# Mutating an antibody against a putative Shiga-like toxin A subunit

The surface this antibody covers is a loop and the helical stretches around it, where aromatic rings sit among charged side chains. It belongs to the target, a putative Shiga-like toxin A subunit from Enterobacterales, possibly just one domain of it. Every structure and every effect on binding here is computed, not measured.

Target: MKKAFVFLLGFPMLAQASDYNCAAVGSMMEDALFTAITRDLKIEANSIQRNNTKIEHLGIYPVGKPYAKQLGHVDFQADKNQSGKTFFPEDEYVMTNFENGARTITAKYTYMNKSGRRDVFIATSVMNADECSVRFNGYLTLSREF

Starting antibody Fv: VH: QVQLVQSGAEVKKPGESVKVSCKASGYTFTIYYMHWVRQAPGQGLEWMGWIYPKDGDTQYNEKFKGRVTITADKSTSTAYMELSSLRSEDTAVYYCARQKGPDFYWGQGTTVTVSS VL: DIQMTQSPSSLSASVGDRVTITCKASQNNPEYTAWYQQKPGKAPKLLISSATTLASGVPSRFSGSGSGTDFTLTISSLQPEDFATYFCQQLSRSSVTFGQGTKVEIK

A model of the two together, with the target as the first chain:
């Protein structure tokens, strides 16, 4: 006979304020995705049964300083290109993507219309301890049936 | 905890200069704009300018150009505002304010009284 | 420069009243409008960020709304500690400007 007493003390840890709630329908991230796809792809918003959306969580990763610098530089340049001036210094655009435990969140969204046809996207945002979507990083189209 | 602690009250005569200090703590001083804003008695808030402490770049309200100098000392995390050629209408409370994102977070204010 | 015209300049109200303060920008101000509370002898305190976002630690009776040139601060049920002066503020890439202030006094 081997083994062993397995120690059993821990309570199951309840999920922390679930980080994947930041991908839910109606979250800042999903609202940004929904707005982008209906605008960019000219999908009529009322044709989508948004409450029936399937969401697959693909991962949460720390942003890391090099990626925060990349994102911040892009946003700084975009702001500067409008008038030669910016609202904030470049390092602040960087820090927005790095501070407060900043992480990327990525999920796959399957939207359905009334006919049961499916459009599938992957979307990602930067989230932190205070906000579900500090920066929407865009989406990839995997498939469209409508 | 973020704090901005300003130097004490000043009494000046017309034609003199005043230099107000603002010591910052609890955040990375060098990478956020620091603003100076004043408020005359019974009046609204009037923006004077900002400094970016990392490189010393400044922008001033045109009303104060030529009289105001904003500086920063990175080693002590302290910003300074100097206003020269003082007039009685420069009597006000002078605030420093850190900008984080679009929002201002204020020091306690420094009363400057210019009496003839 | 974007001017911020605030109204009313003062108002009298009782505890429990709904209070509405407005601010009008001289041009479209699509980016950043904020509301600050100031009590006598004290520095301004942030209430509302970016027109609508309640700042950390601010009671939910405060709310902000508006877009374009018209912005509103609402206190749904005035409390004794809310008697103060309120300022709107805009941030643009080239300047910062404030409304003239609204003094909220005890009726």

Numbering is sequential along each chain, and binder residues are labelled heavy or light. Each mutant is compared with the parent sequence, meaning the best design so far.

## Light p.Ser94Pro

Problem: Hypothetically, would light p.Ser94Pro make predicted binding worse or better?

Solution: Far worse. Light Ser94, in CDR-L3, only grazes target Lys85, yet the mutant cannot be placed reliably on the target. Proline restricts the backbone and removes its amide hydrogen, so it may distort the loop.

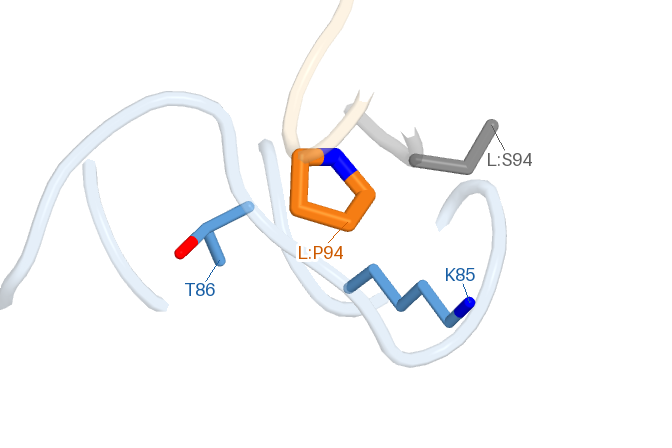
Light p.Ser94Pro is overlaid on the parent pose near target Lys85 and Thr86, with the old side chain gray, the new one orange and target residues blue. In every panel, a dashed line is a polar contact in that particular model; some don't hold up in repeat predictions, and the text doesn't count them.

## Heavy p.Tyr33Trp

Problem: Does modelled binding survive heavy p.Tyr33Trp intact?

Solution: No, it weakens. Heavy Tyr33, in CDR-H1, rests against target Phe88 and Pro89. With tryptophan the binding position becomes uncertain, perhaps because the larger ring system does not fit.

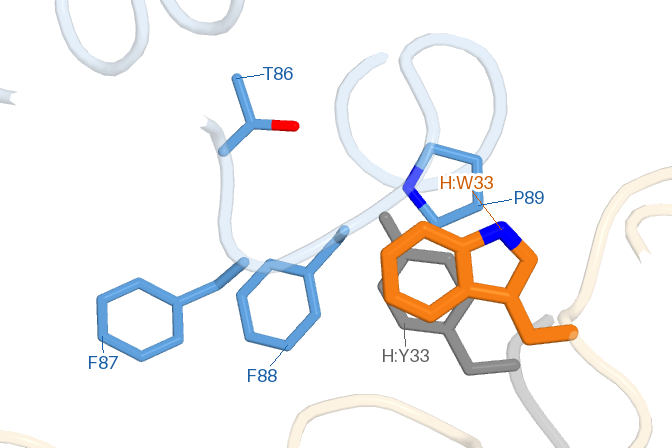
Heavy p.Tyr33Trp is shown with target Thr86, Phe87, Phe88 and Pro89.

## Light p.Tyr32His

Problem: Pick the right word for the predicted binding of light p.Tyr32His: stronger or weaker?

Solution: Weaker, by a wide margin. Light Tyr32, in CDR-L1, lies against target Phe87 and Phe88, while the mutant has no dependable pose. Histidine is smaller and more polar, and probably covers those greasy rings poorly.

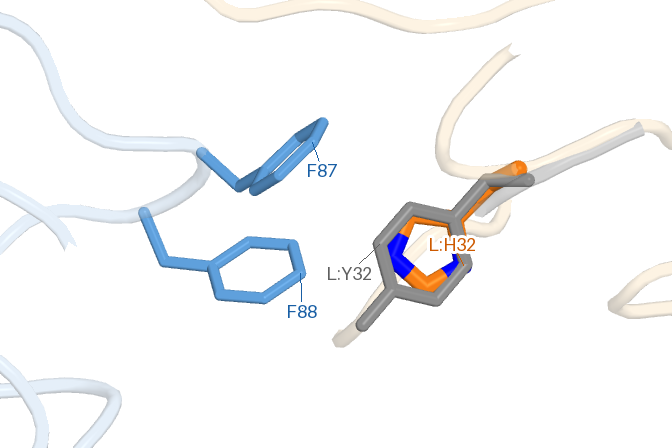
Light p.Tyr32His is overlaid on the parent pose beside target Phe87 and Phe88.

## Heavy p.Tyr52Thr

Problem: Classify the computed effect of heavy p.Tyr52Thr on binding as increased, decreased or unchanged.

Solution: Increased. Threonine keeps this CDR-H2 position's contact with target Pro89, and heavy Tyr33 now reaches target Phe87. A compact, neutral side chain may let its neighbours settle closer. This mutant becomes the parent sequence.

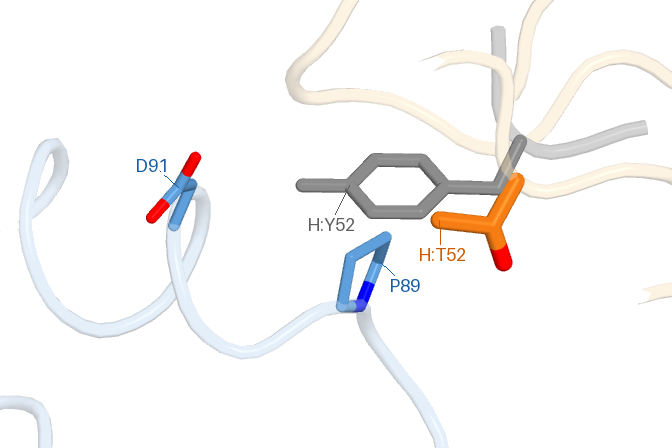
Heavy p.Tyr52Thr is shown with target Pro89 and Asp91.

## Heavy p.Thr28Asp

Problem: True or false: heavy p.Thr28Asp is predicted to outperform the parent sequence.

Solution: True. Neither residue at this CDR-H1 position touches the target steadily, so the effect seems indirect. Heavy Ile31 gains contact with target Glu92, and the salt bridge from heavy Lys100 to target Glu99, present in the starting design, reappears. The mutation is carried forward.

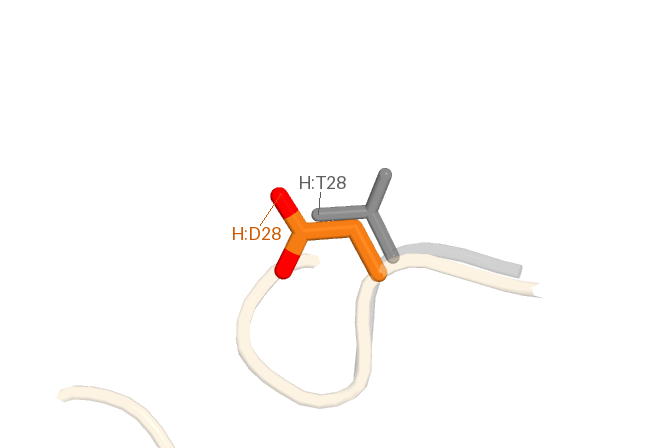
Heavy p.Thr28Asp is shown with no target residue close enough to draw.

## Light p.Ser94Leu

Problem: Would light p.Ser94Leu be expected to make this antibody a worse binder or a better one?

Solution: Neither; it is about the same. Leucine leans on target Lys85 as serine now does, though the bridge from heavy Lys100 to target Glu99 drops out. Extra bulk seems tolerated here, which points to the backbone as proline's problem. Serine stays.

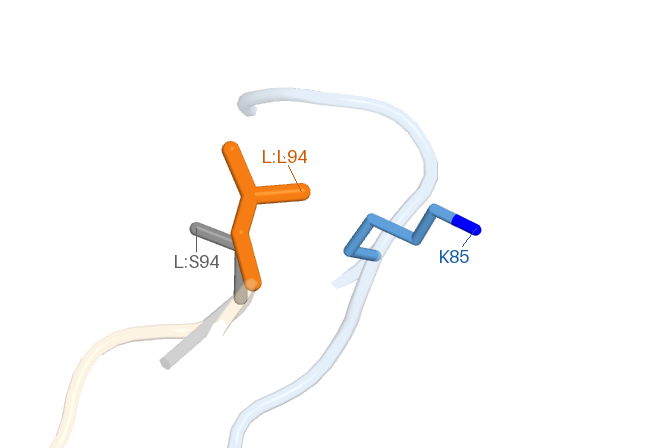
Light p.Ser94Leu is shown with target Lys85.

## Heavy p.Tyr32Leu

Problem: Does predicted binding come through heavy p.Tyr32Leu intact?

Solution: No, it weakens. Both side chains at this CDR-H1 position touch target Glu92, but the mutant loses the contact between heavy Thr52 and target Pro89. The flat ring may support the surrounding loops better than a branched chain does.

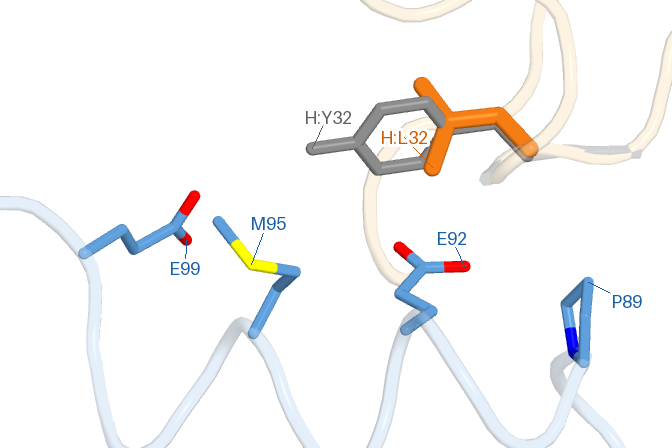
Heavy p.Tyr32Leu is shown with target Pro89, Glu92, Met95 and Glu99.

## Heavy p.Lys100Glu

Problem: Is the modelled binding of heavy p.Lys100Glu stronger or weaker?

Solution: Much weaker. Heavy Lys100, in CDR-H3, forms a salt bridge with target Glu99, and with glutamate no trustworthy complex emerges. Reversing the charge likely turns attraction into repulsion from target Glu99 and nearby Glu92.

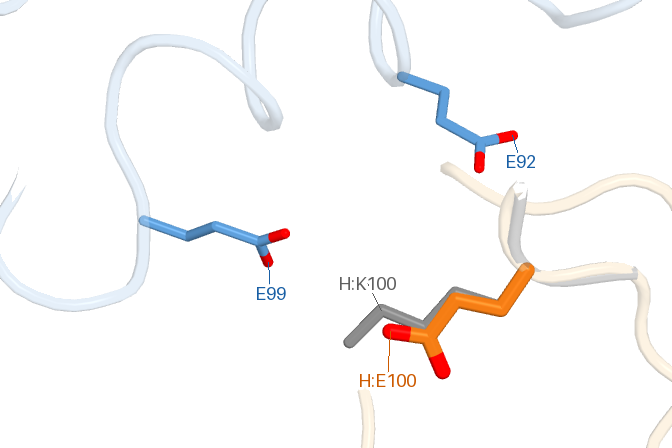
Heavy p.Lys100Glu is overlaid on the parent pose near target Glu92 and Glu99.

## Light p.Leu91Tyr

Problem: Classify predicted binding after light p.Leu91Tyr as increased, decreased or unchanged.

Solution: Sharply decreased. Light Leu91, in CDR-L3, just brushes target Phe87 in this parent, and the mutant finds no convincing pose. A slight contact need not mean spare room: the rigid tyrosine ring may crowd the space that Phe87 occupies.

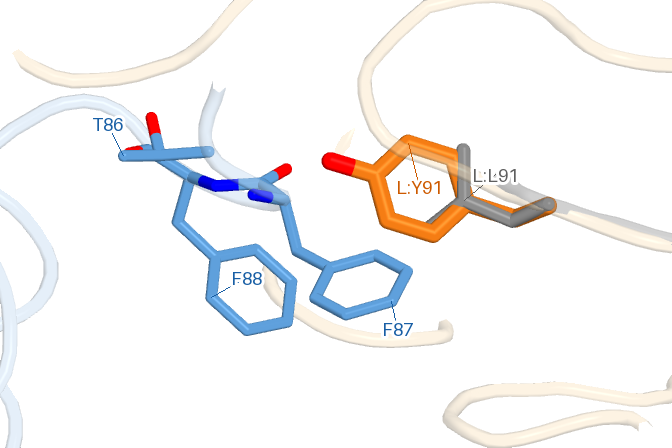
Light p.Leu91Tyr is overlaid on the parent pose beside target Thr86, Phe87 and Phe88.

## Heavy p.Gln99Ile

Problem: True or false: heavy p.Gln99Ile would beat the parent sequence in computed binding.

Solution: False, it would fall far short. Heavy Gln99, in CDR-H3, hydrogen-bonds to the backbone of target Phe87. Isoleucine's side chain cannot do so, which may explain why the mutant's placement is unreliable. Even an aromatic target residue can need a polar partner for its backbone.

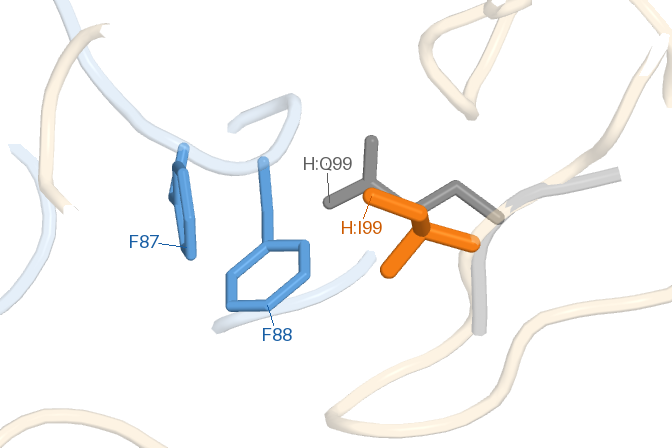
Heavy p.Gln99Ile is shown with target Phe87 and Phe88.

## Heavy p.Tyr33Asn

Problem: Hypothetically, would heavy p.Tyr33Asn leave predicted binding worse or better?

Solution: Better. In this parent, heavy Tyr33 hydrogen-bonds to target Thr86, including its backbone, and presses against Phe87, Phe88 and Pro89. Asparagine keeps only the Pro89 contact, so the contacts do not explain the gain. Together with the tryptophan result, it suggests that bulk is costly here. This mutant becomes the parent sequence.

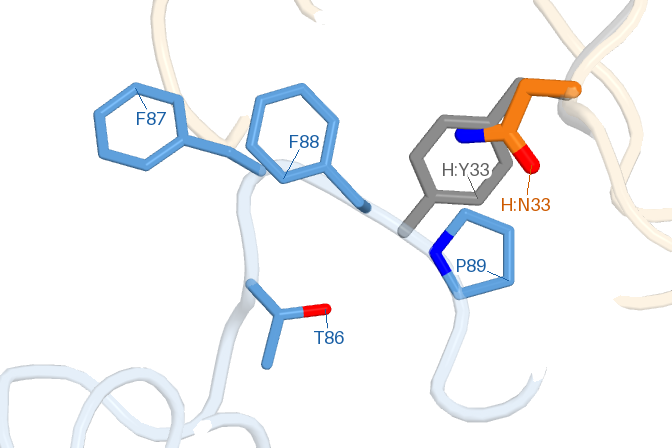
Heavy p.Tyr33Asn is shown with target Thr86, Phe87, Phe88 and Pro89.

## Heavy p.Ile31Trp

Problem: Is binding expected to survive heavy p.Ile31Trp intact?

Solution: No, it weakens. Heavy Ile31, in CDR-H1, sits against Asp91, Glu92 and Met95 on a target helix. Tryptophan keeps Asp91 and Met95 but loses Glu92, so its broad ring apparently follows the helix surface less well.

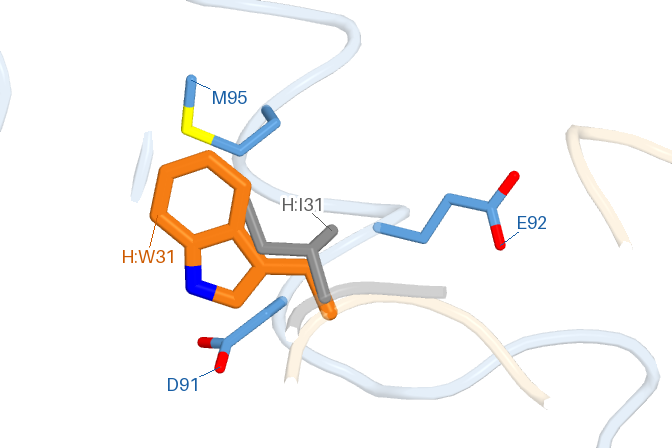
Heavy p.Ile31Trp is shown with target Asp91, Glu92 and Met95.

## Light p.Arg93Tyr

Problem: Pick the word for the computed binding of light p.Arg93Tyr: stronger or weaker?

Solution: Far weaker. Light Arg93, in CDR-L3, forms a salt bridge with target Asp79, hydrogen-bonds to Gln82 and lies along Lys85, Thr86 and Phe87. Tyrosine keeps that loop packing and adds Ser83, but loses Asp79 and Gln82.

Heavy Gln59 and Gln99 also lose their hydrogen bonds to target Lys85 and the Phe87 backbone, respectively, and heavy Lys54 stops packing against target Asp91. Arginine's charged tip probably anchors more than its own corner of the interface.

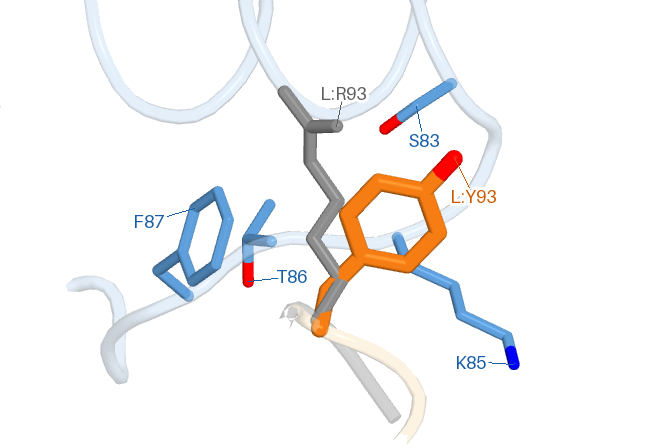
Light p.Arg93Tyr is shown near target Ser83, Lys85, Thr86 and Phe87, with the parent overlaid on the mutant's pose.

## Heavy p.Tyr32Leu with heavy Asn33

Problem: With asparagine now next door, classify the predicted effect of heavy p.Tyr32Leu on binding as increased, decreased or unchanged.

Solution: Decreased. Leucine again retains target Glu92, and the losses fall elsewhere: heavy Ile31 on target Glu92, heavy Lys54 on target Asp91, and light Leu91 on target Phe87. A setback in both parents strengthens the inference that tyrosine supports its surroundings.

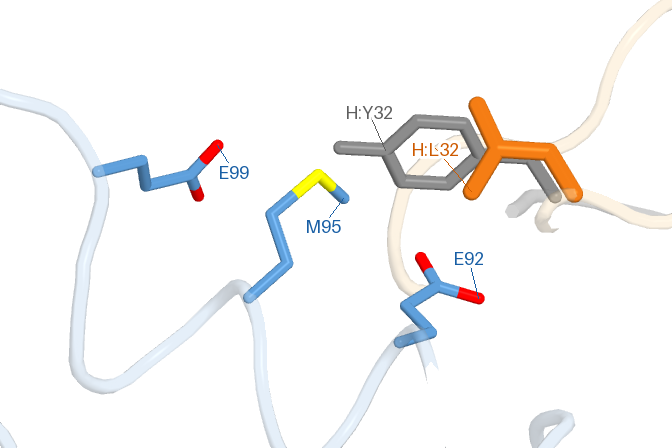
Heavy p.Tyr32Leu is shown with target Glu92, Met95 and Glu99.

## Heavy p.Thr52Lys

Problem: True or false: heavy p.Thr52Lys is expected to bind better than the parent sequence.

Solution: False, it does far worse. Lysine touches target Pro89 just as threonine does, so the contacts leave the drop unexplained. A long, charged side chain may be hard to accommodate against a nonpolar proline ring.

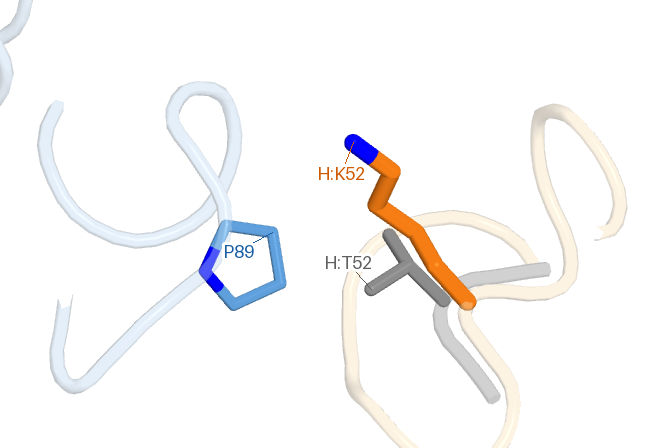
Heavy p.Thr52Lys is shown with target Pro89.

## Light p.Leu91Ile

Problem: Would light p.Leu91Ile make modelled binding worse or better?

Solution: Worse. Light Leu91 now sits firmly against target Phe87, whereas isoleucine hardly reaches it, and heavy Gln99 loses its hydrogen bond to that residue's backbone. The isomers differ in where they branch, so shape seems to matter here, as the tyrosine mutant also suggests.

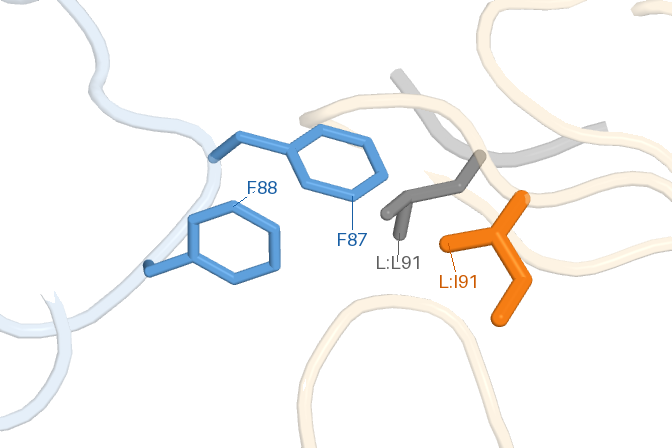
Light p.Leu91Ile is shown with target Phe87 and Phe88.

## The resulting design

The best design carries heavy p.Thr28Asp+p.Tyr33Asn+p.Tyr52Thr and an unchanged light chain. It is predicted to bind far better than the starting antibody, with moderate confidence in the modelled interface.

Final sequence: VH: QVQLVQSGAEVKKPGESVKVSCKASGYDFTIYNMHWVRQAPGQGLEWMGWITPKDGDTQYNEKFKGRVTITADKSTSTAYMELSSLRSEDTAVYYCARQKGPDFYWGQGTTVTVSS VL: DIQMTQSPSSLSASVGDRVTITCKASQNNPEYTAWYQQKPGKAPKLLISSATTLASGVPSRFSGSGSGTDFTLTISSLQPEDFATYFCQQLSRSSVTFGQGTKVEIK

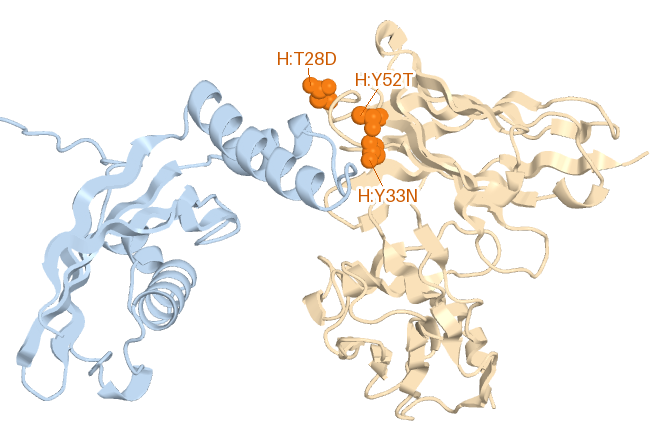
The whole final complex shows the target in pale blue, the binder in pale orange and the side chains that differ from the start as orange spheres.

## What this target wants

The predictions favor a close fit around target Phe87 and Phe88: tyrosine at light 32, leucine at light 91, and glutamine at heavy 99 to hydrogen-bond with the Phe87 backbone. They also favor positive charges facing the target's acids, with light Arg93 at Asp79 and heavy Lys100 at Glu99. Heavy Lys54 pairs with target Asp91, though it is never varied.

Against the helix bearing target Glu92, heavy Ile31 and Tyr32 fare better than their replacements. Beside target Pro89, the models prefer small, neutral, polar side chains, namely heavy Asn33 and Thr52. Aspartate at heavy 28 appears to help indirectly.

The predictions argue against tryptophan at heavy 31 or 33, lysine at heavy 52, proline at light 94, a reshaped side chain at light 91, and removing the charged or hydrogen-bonding groups at light 93, heavy 99 and heavy 100.